# Mutating a nanobody against a Kytococcus DUF3000 protein

The target was the DUF3000 domain-containing protein from Kytococcus: MTPHILRGRRAADPQASLDALRGAPPRAGVLTEEVPSPSRLAPTSVAFTAEVLDPEGSDEPLATGRLVVLHDPSEPEEWGGPWRVVTFVSTPLEPELAHDPLFGDVGRQWVSESLAQQNCTVGELSGTSTRVTSEPFGGREHHGVEVALEIRASWTPLDHDLLRHLEAWRDLLTTVAGVPTLPQGVVALHGVV

The starting nanobody, numbered sequentially along its chain, was: ELQLVESGGGLVQAGGSLTVSCAASGDIYRIHFMGWSRQAPGKERELVAEIPPRGFTIYADTVKGRFTISRDNAKNTLYLQMNSLKPEDTAMYYCAAGGKLGRRWRRHWGQGTQVTVSG

Modelled complex:
């Protein structure tokens, strides 16, 4: 057994950890792109957007999201550590779902499930689930009422394995998009499954 | 077209038990979660229980510990086992499925099955 007193210095090199996120392999069906990160949230950060593509070929995404991974060596009290993950995801709903009681707590549930599926260890998980009704006016009045589910969440990645949290975020996106999770050993043969 | 057919409702005495079921057929490939709601006369429809394909089951506070939701994926059938029934559980029980067709989340409802608890 070789003992490793390894990588206390990893905690002191946040840019390398963020660069590893930039090098993460793509996920099929989840089009991810780095975007400019917010300059005022933390000394070091990286930001991504993503769209979940419709496997049936529509130009409109099934869900969209934004992820920001933050590092602050001062360890803000509300974080409980030097890292923070912040996300926003959105998916359209039929207008009749604006008040649907079954959608009341899915946001927290989906975030927690996605983190658990990747075995993430997290602290200070918080967020909101919002249903947004938009009523266009002017030349667009005849497009009708639009409703979206928006989930905002943040958490501290206590395991310091940022790639695991990126993958959990992508799992969250596919869940929010309503892409079916196939049972073990089942292969989708036609269309969207 | 997705179809949801409930069965198993009926009259039962307070303290009794009843199982209702919901068979799903048709375009089931986009069902993400299934659940039960109920509507008593003169009241709004309320959530009873919800089960996703995997993960966390939700129950209304009024039924926790008395009702159990389960899903048989091989039969595409959802069950609600109701124990220790009370007169206030009297309602039309609706199977509901949530999923996407196209870009948007949709709700699909069955026709309902009546549960009446006497006493």
């Amino acid at each position: 057994m070789t003992p490793h007193i390894l990588r206390g210095r990893r905690a002191a090199d946040p840019q390398a950890s963020l660069d590893a996120l930039r090098g993460a392999p793509p996920r099929a069906g989840v089009l991810t792109e780095e975007v400019p990160s917010p300059s005022r949230l933390a000394p070091t950060s990286v930001a991504f957007t993503a769209e979940v593509l419709d496997p049936e070929g529509s130009d409109e995404p099934l869900a969209t999201g934004r992820l920001v991974v933050l590092h602050d060596p001062s360890e803000p009290e509300e974080w409980g550590g030097p890292w923070r993950v912040v996300t926003f995801v959105s998916t359209p709903l039929e207008p009749e779902l604006a008040h649907d009681p079954l959608f009341g707590d899915v946001g927290r549930q989906w975030v927690s499930e996605s983190l658990a599926q990747q075995n993430c260890t997290v602290g200070e998980l918080s967020g909101t689930s919002t249903r947004v009704t938009s009523e266009p006016f002017g030349g667009r009045e005849h497009h009708g009422v639009e409703v979206a589910l928006e989930i905002r969440a943040s958490w501290t990645p206590l395991d310091h394995d940022l790639l695991r949290h990126l993958e959990a975020w992508r799992d969250l996106l596919t869940t929010v998009a309503g892409v079916p999770t196939l049972p073990q050993g089942v292969v989708a043969l036609h269309g969207v499954v | 077209e997705l179809q949801l057919v409930e069965s198993g409702g009926g009259l039962v005495q307070a303290g009794g038990s009843l199982t209702v079921s919901c068979a799903a057929s048709g375009d089931i490939y986009r069902i993400h979660f299934m659940g039960w709601s109920r509507q008593a006369p003169g009241k709004e429809r309320e959530l009873v229980a919800e089960i996703p394909p995997r993960g966390f089951t939700i129950y209304a506070d009024t039924v926790k510990g008395r009702f159990t939701i389960s899903r048989d994926n091989a039969k595409n059938t959802l069950y609600l086992q109701m124990n220790s029934l009370k007169p206030e559980d009297t309602a039309m029980y609706y199977c509901a499925a949530g999923g996407k067709l196209g870009r948007r989340w949709r709700r699909h409802w069955g026709q309902g099955t009546q549960v009446t608890v006497s006493g």

Every structure and binding effect described here came from computation, not experiment.

## F56S

The nanobody's F56, in CDR2, made a backbone hydrogen bond to target Q109. In the prediction, the F56S mutant seemed to bind about as strongly as the starting design, which remained the current lead. Serine found no steady partner, and binder I58 and W105 lost their packing on target Q109 and V176, respectively. Those contacts apparently contributed little.

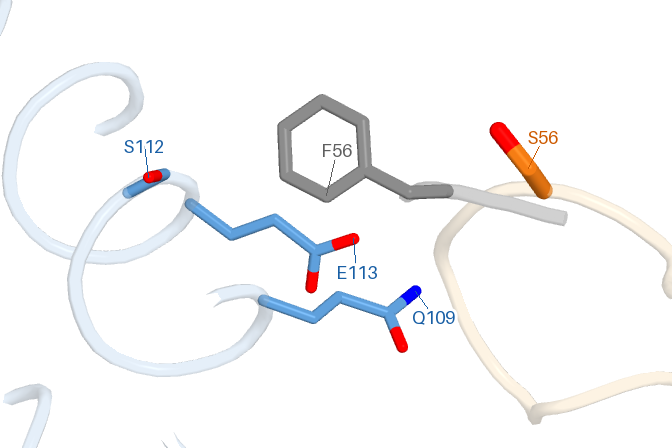
F56S near target Q109, S112 and E113, with the old side chain gray, the new one orange and target residues blue. The close-ups each come from a single predicted structure, whose polar contacts are dashed; some don't hold up in repeat predictions, and the text doesn't count them.

## F33Y/F56L

This pair changed F56 again, along with CDR1's F33, which rested against target F103. Once both mutations were introduced, the predicted interaction weakened. The mutant could not be placed reliably on the target, leaving the cause and each mutation's share unclear.

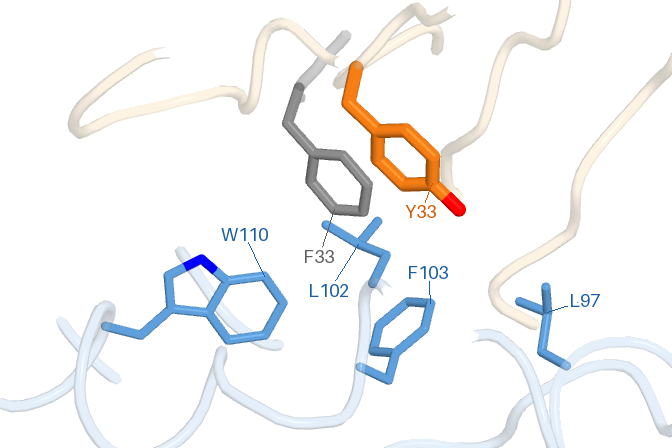
F33Y beside target L97, L102, F103 and W110.

## K100M

In CDR3, K100 hydrogen-bonded to target T91 and the backbone of L62 while lying against A177 and G178. What K100M produced was weaker predicted binding, with no dependable pose. Methionine is similarly long but uncharged, so this site may prefer a polar, positive tip.

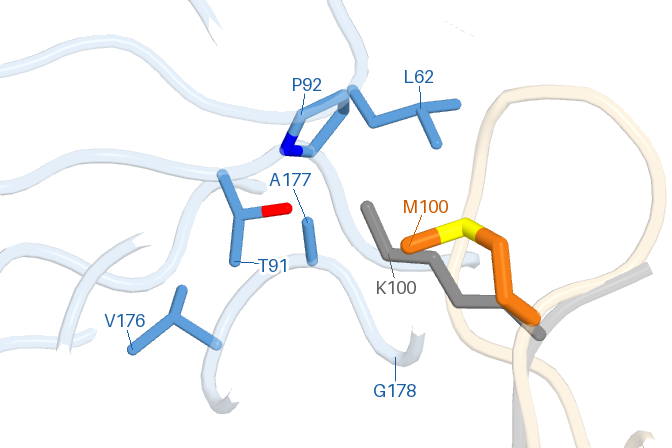
K100M among target L62, T91, A177 and G178.

## R106K

CDR3's R106 packed against target E94 and formed a salt bridge with it. R106K left computed binding essentially unchanged and was not kept. Lysine preserved the packing without the salt bridge, suggesting that the bridge was dispensable.

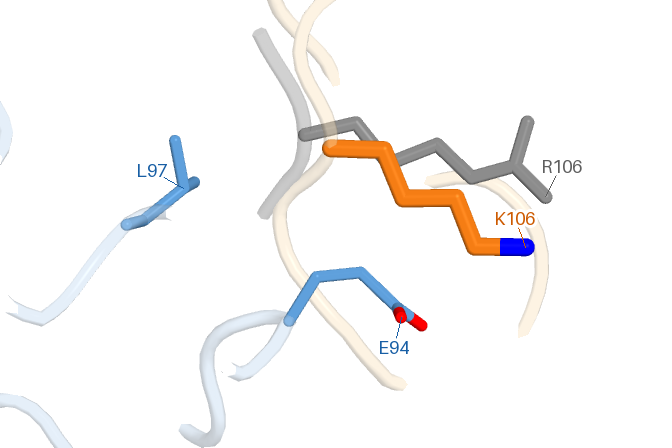
R106K next to target E94 and L97.

## G98A

G98, also in CDR3, had no steady contact with the target. With alanine there, the nanobody's modelled hold was tighter, and this mutant became the current lead.

The new methyl group only grazed target L102, while binder F56 lost its hydrogen bond to target Q109. These contacts hardly explain the gain. Alanine allows fewer backbone shapes than glycine and may have steadied the loop.

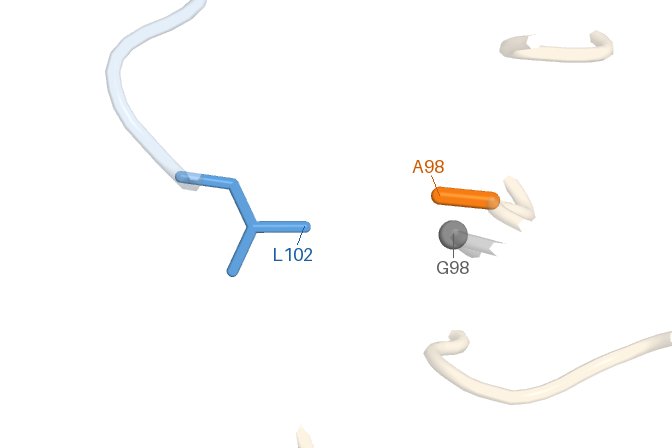
G98A beside target L102.

## R30Y

In the G98A lead, CDR1's R30 formed a salt bridge with target E56. R30Y was predicted to make the nanobody bind worse. Tyrosine leaned on target P55 instead. Elsewhere, binder R54 reached target T175 and binder R103 paired with target E60, but these gains perhaps could not repay the lost charge pair.

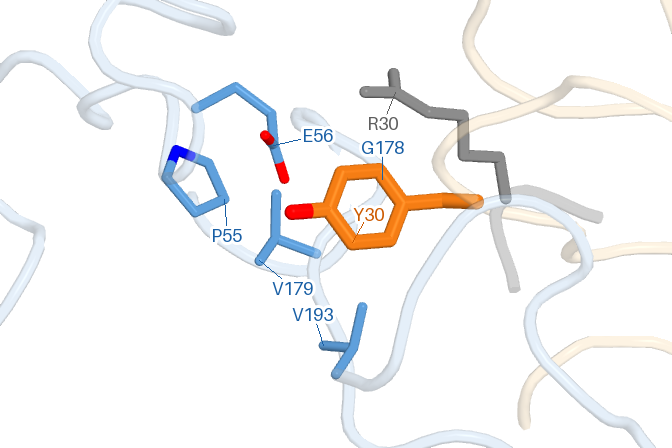
R30Y near target P55, E56, G178 and V179.

## Y29F/F56Y

CDR1's Y29 hydrogen-bonded to target E56, while binder F56 lay against target Q109 and E113. The double mutant appeared, computationally, to bind about as strongly as the current lead and was set aside.

Lacking the hydroxyl, F29 lost that bond and merely brushed target G191. Y56 made a backbone hydrogen bond to Q109, and new packing appeared on target L97, P101 and V106. Gains and losses may have cancelled.

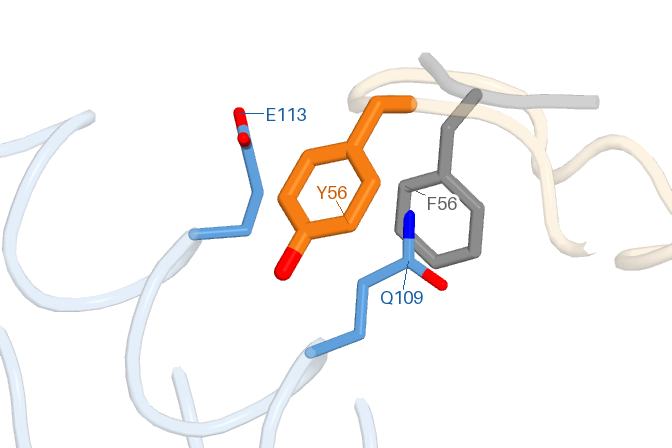
F56Y alongside target Q109 and E113.

## E50I/W105V

CDR2's E50 touched target L102. CDR3's W105 nestled among target T91, L93, F103, W110, V176 and G178, made backbone-to-backbone hydrogen bonds with P92 and E94, and bonded to the backbone of V176.

Once E50I/W105V was introduced, the modelled interaction weakened sharply, and no reliable pose emerged. Valine is probably too small for the tryptophan's pocket, although E50I may also have contributed.

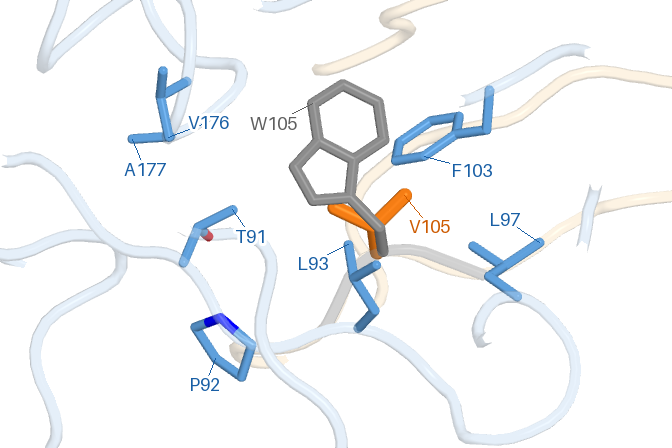
W105V among target T91, L93, F103 and V176.

## W105D

Here the pocket-filling W105 was changed alone. W105D produced far weaker predicted binding, without a trustworthy pose. Aspartate would put a small, charged group in largely hydrophobic surroundings, and it cannot donate a side-chain hydrogen bond as tryptophan does. Both probably hurt.

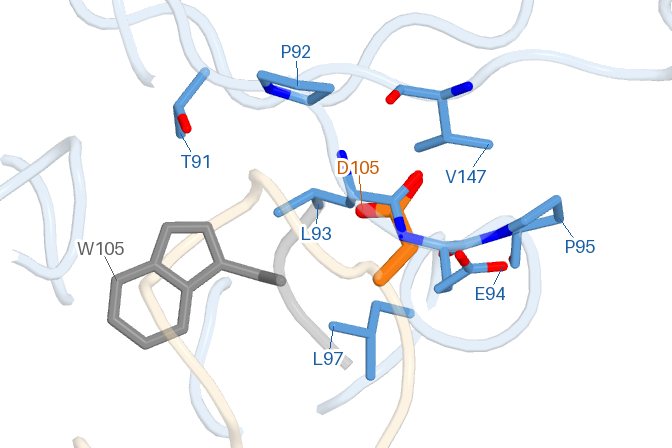
W105D laid onto the earlier design's pose, near target T91, P92, L93 and E94.

## K100V/W105Y

This mutant put another aromatic ring at binder position 105 and shortened K100, which had contacted target L62, T91 and A177. K100V/W105Y greatly weakened computed binding and left the pose uncertain. Tyrosine may fit the pocket poorly, but removing the lysine had already proved costly, so the blame could not be assigned.

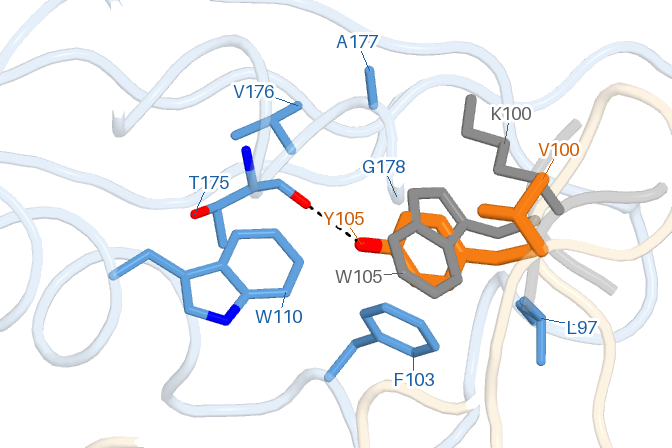
W105Y and K100V with target F103, W110, V176 and A177.

## W105Y/R106Y

W105Y was next paired with tyrosine in place of binder R106, which lay against target E94. The predicted hold was far looser, and the complex could not be modelled with confidence. Both W105Y mutants thus hinted that an aromatic ring alone is insufficient, though neither isolated that mutation.

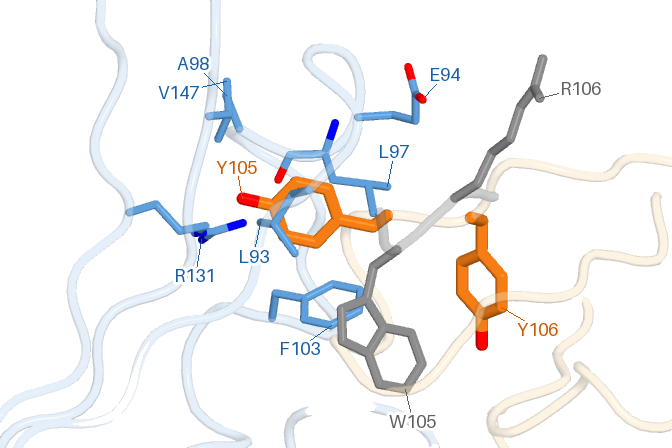
W105Y/R106Y laid onto the earlier design's pose, near target L93, E94, L97 and F103.

## H32R/P52L

CDR1's H32 hydrogen-bonded to the backbone of target G178 and packed along G178, V179 and P180. CDR2's P52 had no lasting contact. H32R/P52L was predicted to make the nanobody bind far better, and both mutations joined G98A in the current lead.

The pose shifted. R32 kept the hydrogen bond, and L52 reached V106 and Q109 on a target helix. Binder F33 moved from target L102 onto F103 and V106, while framework L47 picked up L102. Broader hydrophobic packing plausibly helped, but neither mutation was tested alone.

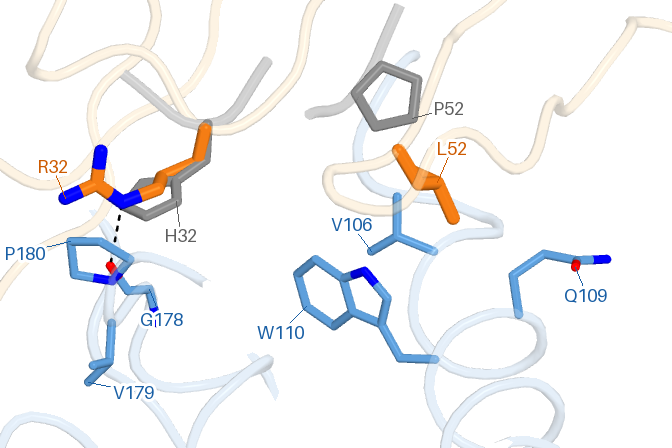
H32R/P52L with target V106, Q109, G178 and P180.

## F33H/R107M

Binder F33 now sat against target F103, V106 and W110. CDR3's R107 touched target L97, L102 and F103 and formed a salt bridge with D100. In the model, F33H/R107M seemed to bind far less strongly than the current lead.

M107 kept the packing without the bridge, while H33 touched only L102. Binder I58 lost target D105, and binder W109 lost L102. The smaller, more polar histidine may have suited this hydrophobic patch poorly, although its effect was not isolated.

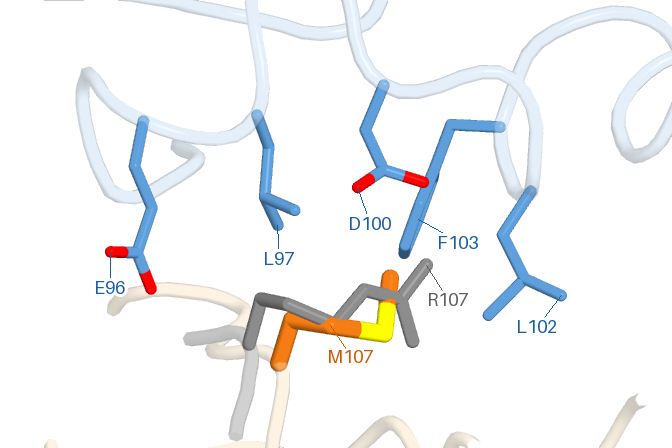
R107M beside target L97, D100, L102 and F103.

## F56S/K100R

Binder F56 rested on target E113, and binder K100 still hydrogen-bonded to target L62 and T91. With F56S/K100R introduced, the predicted interaction persisted at about the same strength, so the current lead stood.

S56 hydrogen-bonded to E113. R100 packed against target L62 and A177 without lysine's hydrogen bonds. Set beside K100M, this suggested that positive charge mattered more than those particular bonds, unless serine compensated.

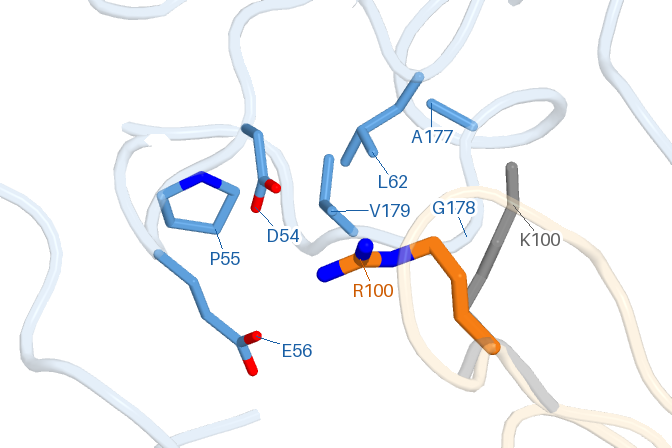
K100R near target D54, E56, L62 and A177.

## I58L/R103L

CDR2's I58 contacted target D105, V106 and Q109. CDR3's R103 lay against target E60 and P92, forming a salt bridge with E60. What I58L/R103L produced was weaker modelled binding.

L58 had no steady contact, and L103 kept only its packing on E60. Binder R54 also lost a hydrogen bond to target T175, and binder W109 left target L102. Altered branching, lost charge or both could have been responsible.

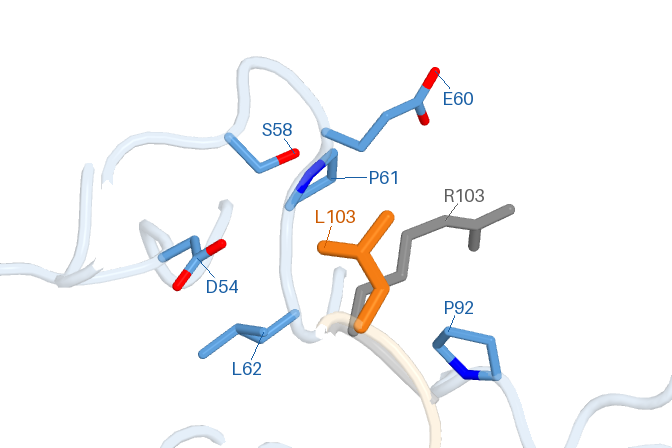
R103L near target S58, E60, P61 and P92.

## I28V

CDR1's I28 made no consistent contact with the target. I28V left predicted binding about the same and was not carried forward. Valine made no steady contact either, so the missing carbon probably mattered little to the interface.

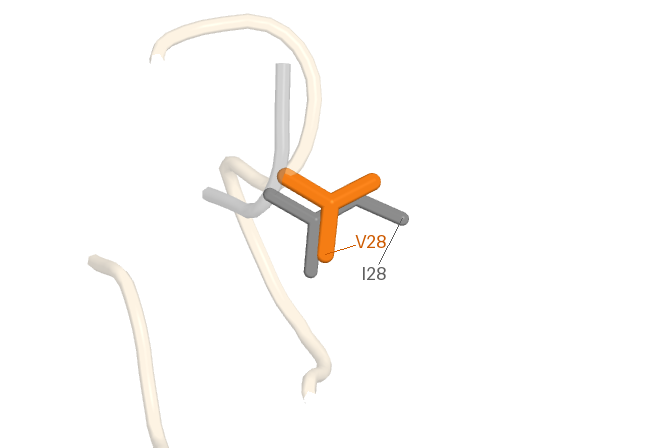
I28V, with no target residue close enough to draw.

## P53A/R107A

CDR2's P53 just grazed target W110, while binder R107 still had its salt bridge to target D100 and its packing on L97, L102 and F103. With both changed to alanine, the computed hold was tighter, and this mutant became the current lead.

A53 had no steady contact, and A107 only brushed L97 and L102. The gains lay elsewhere: binder R54 formed a salt bridge with target E113, binder A96 met target L102, and binder W109 moved from L102 to L97. Removing a rigid proline and a bulky arginine may have let their neighbours settle, though the separate contributions remained unknown.

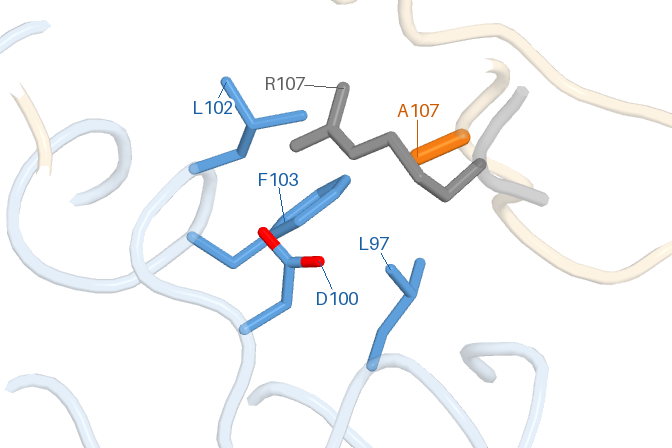
R107A beside target L97, D100, L102 and F103.

## H32R/P52L/P53A/G98A/R107A together

The best design overall was predicted to bind far better than the starting nanobody, with a confidently modelled interface.

Its sequence was: ELQLVESGGGLVQAGGSLTVSCAASGDIYRIRFMGWSRQAPGKERELVAEILARGFTIYADTVKGRFTISRDNAKNTLYLQMNSLKPEDTAMYYCAAAGKLGRRWRAHWGQGTQVTVSG

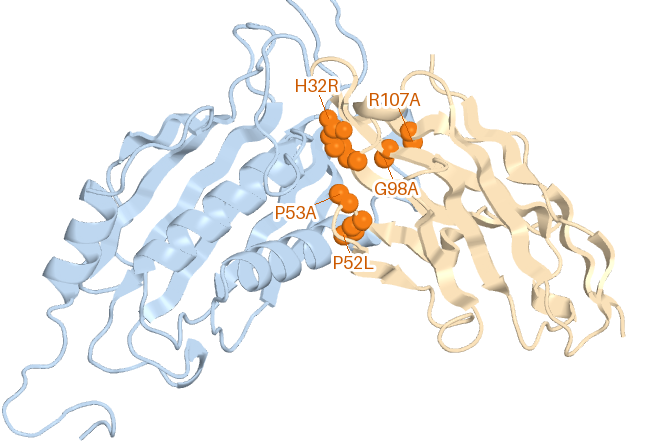
The whole final complex, with the target pale blue, the nanobody pale orange and the mutated side chains as orange spheres.

## What this target wants from a binder

Above all, the predictions favored tryptophan at binder position 105, filling the pocket lined by target L93, F103, W110 and V176 while its backbone paired with P92 and E94. Every mutant that replaced it fared far worse.

They also favored hydrophobic cover for target L102, F103 and V106, supplied by binder F33, L47 and L52, with I58 alongside. Around this core, the best design used long, positive side chains: R32 at target G178, R54 at target E113, K100 at target L62 and T91, and R103 at target E60. Arginine also appeared acceptable at binder position 100.

Small alanine side chains suited binder position 98 and, as a pair, positions 53 and 107. Position 56 tolerated serine, and conservative swaps at 28 and 106 changed little. The predictions argued against removing the charge at binder positions 30 and 100 and, from paired mutations only, against a more polar ring at 33 or leucines at 58 and 103.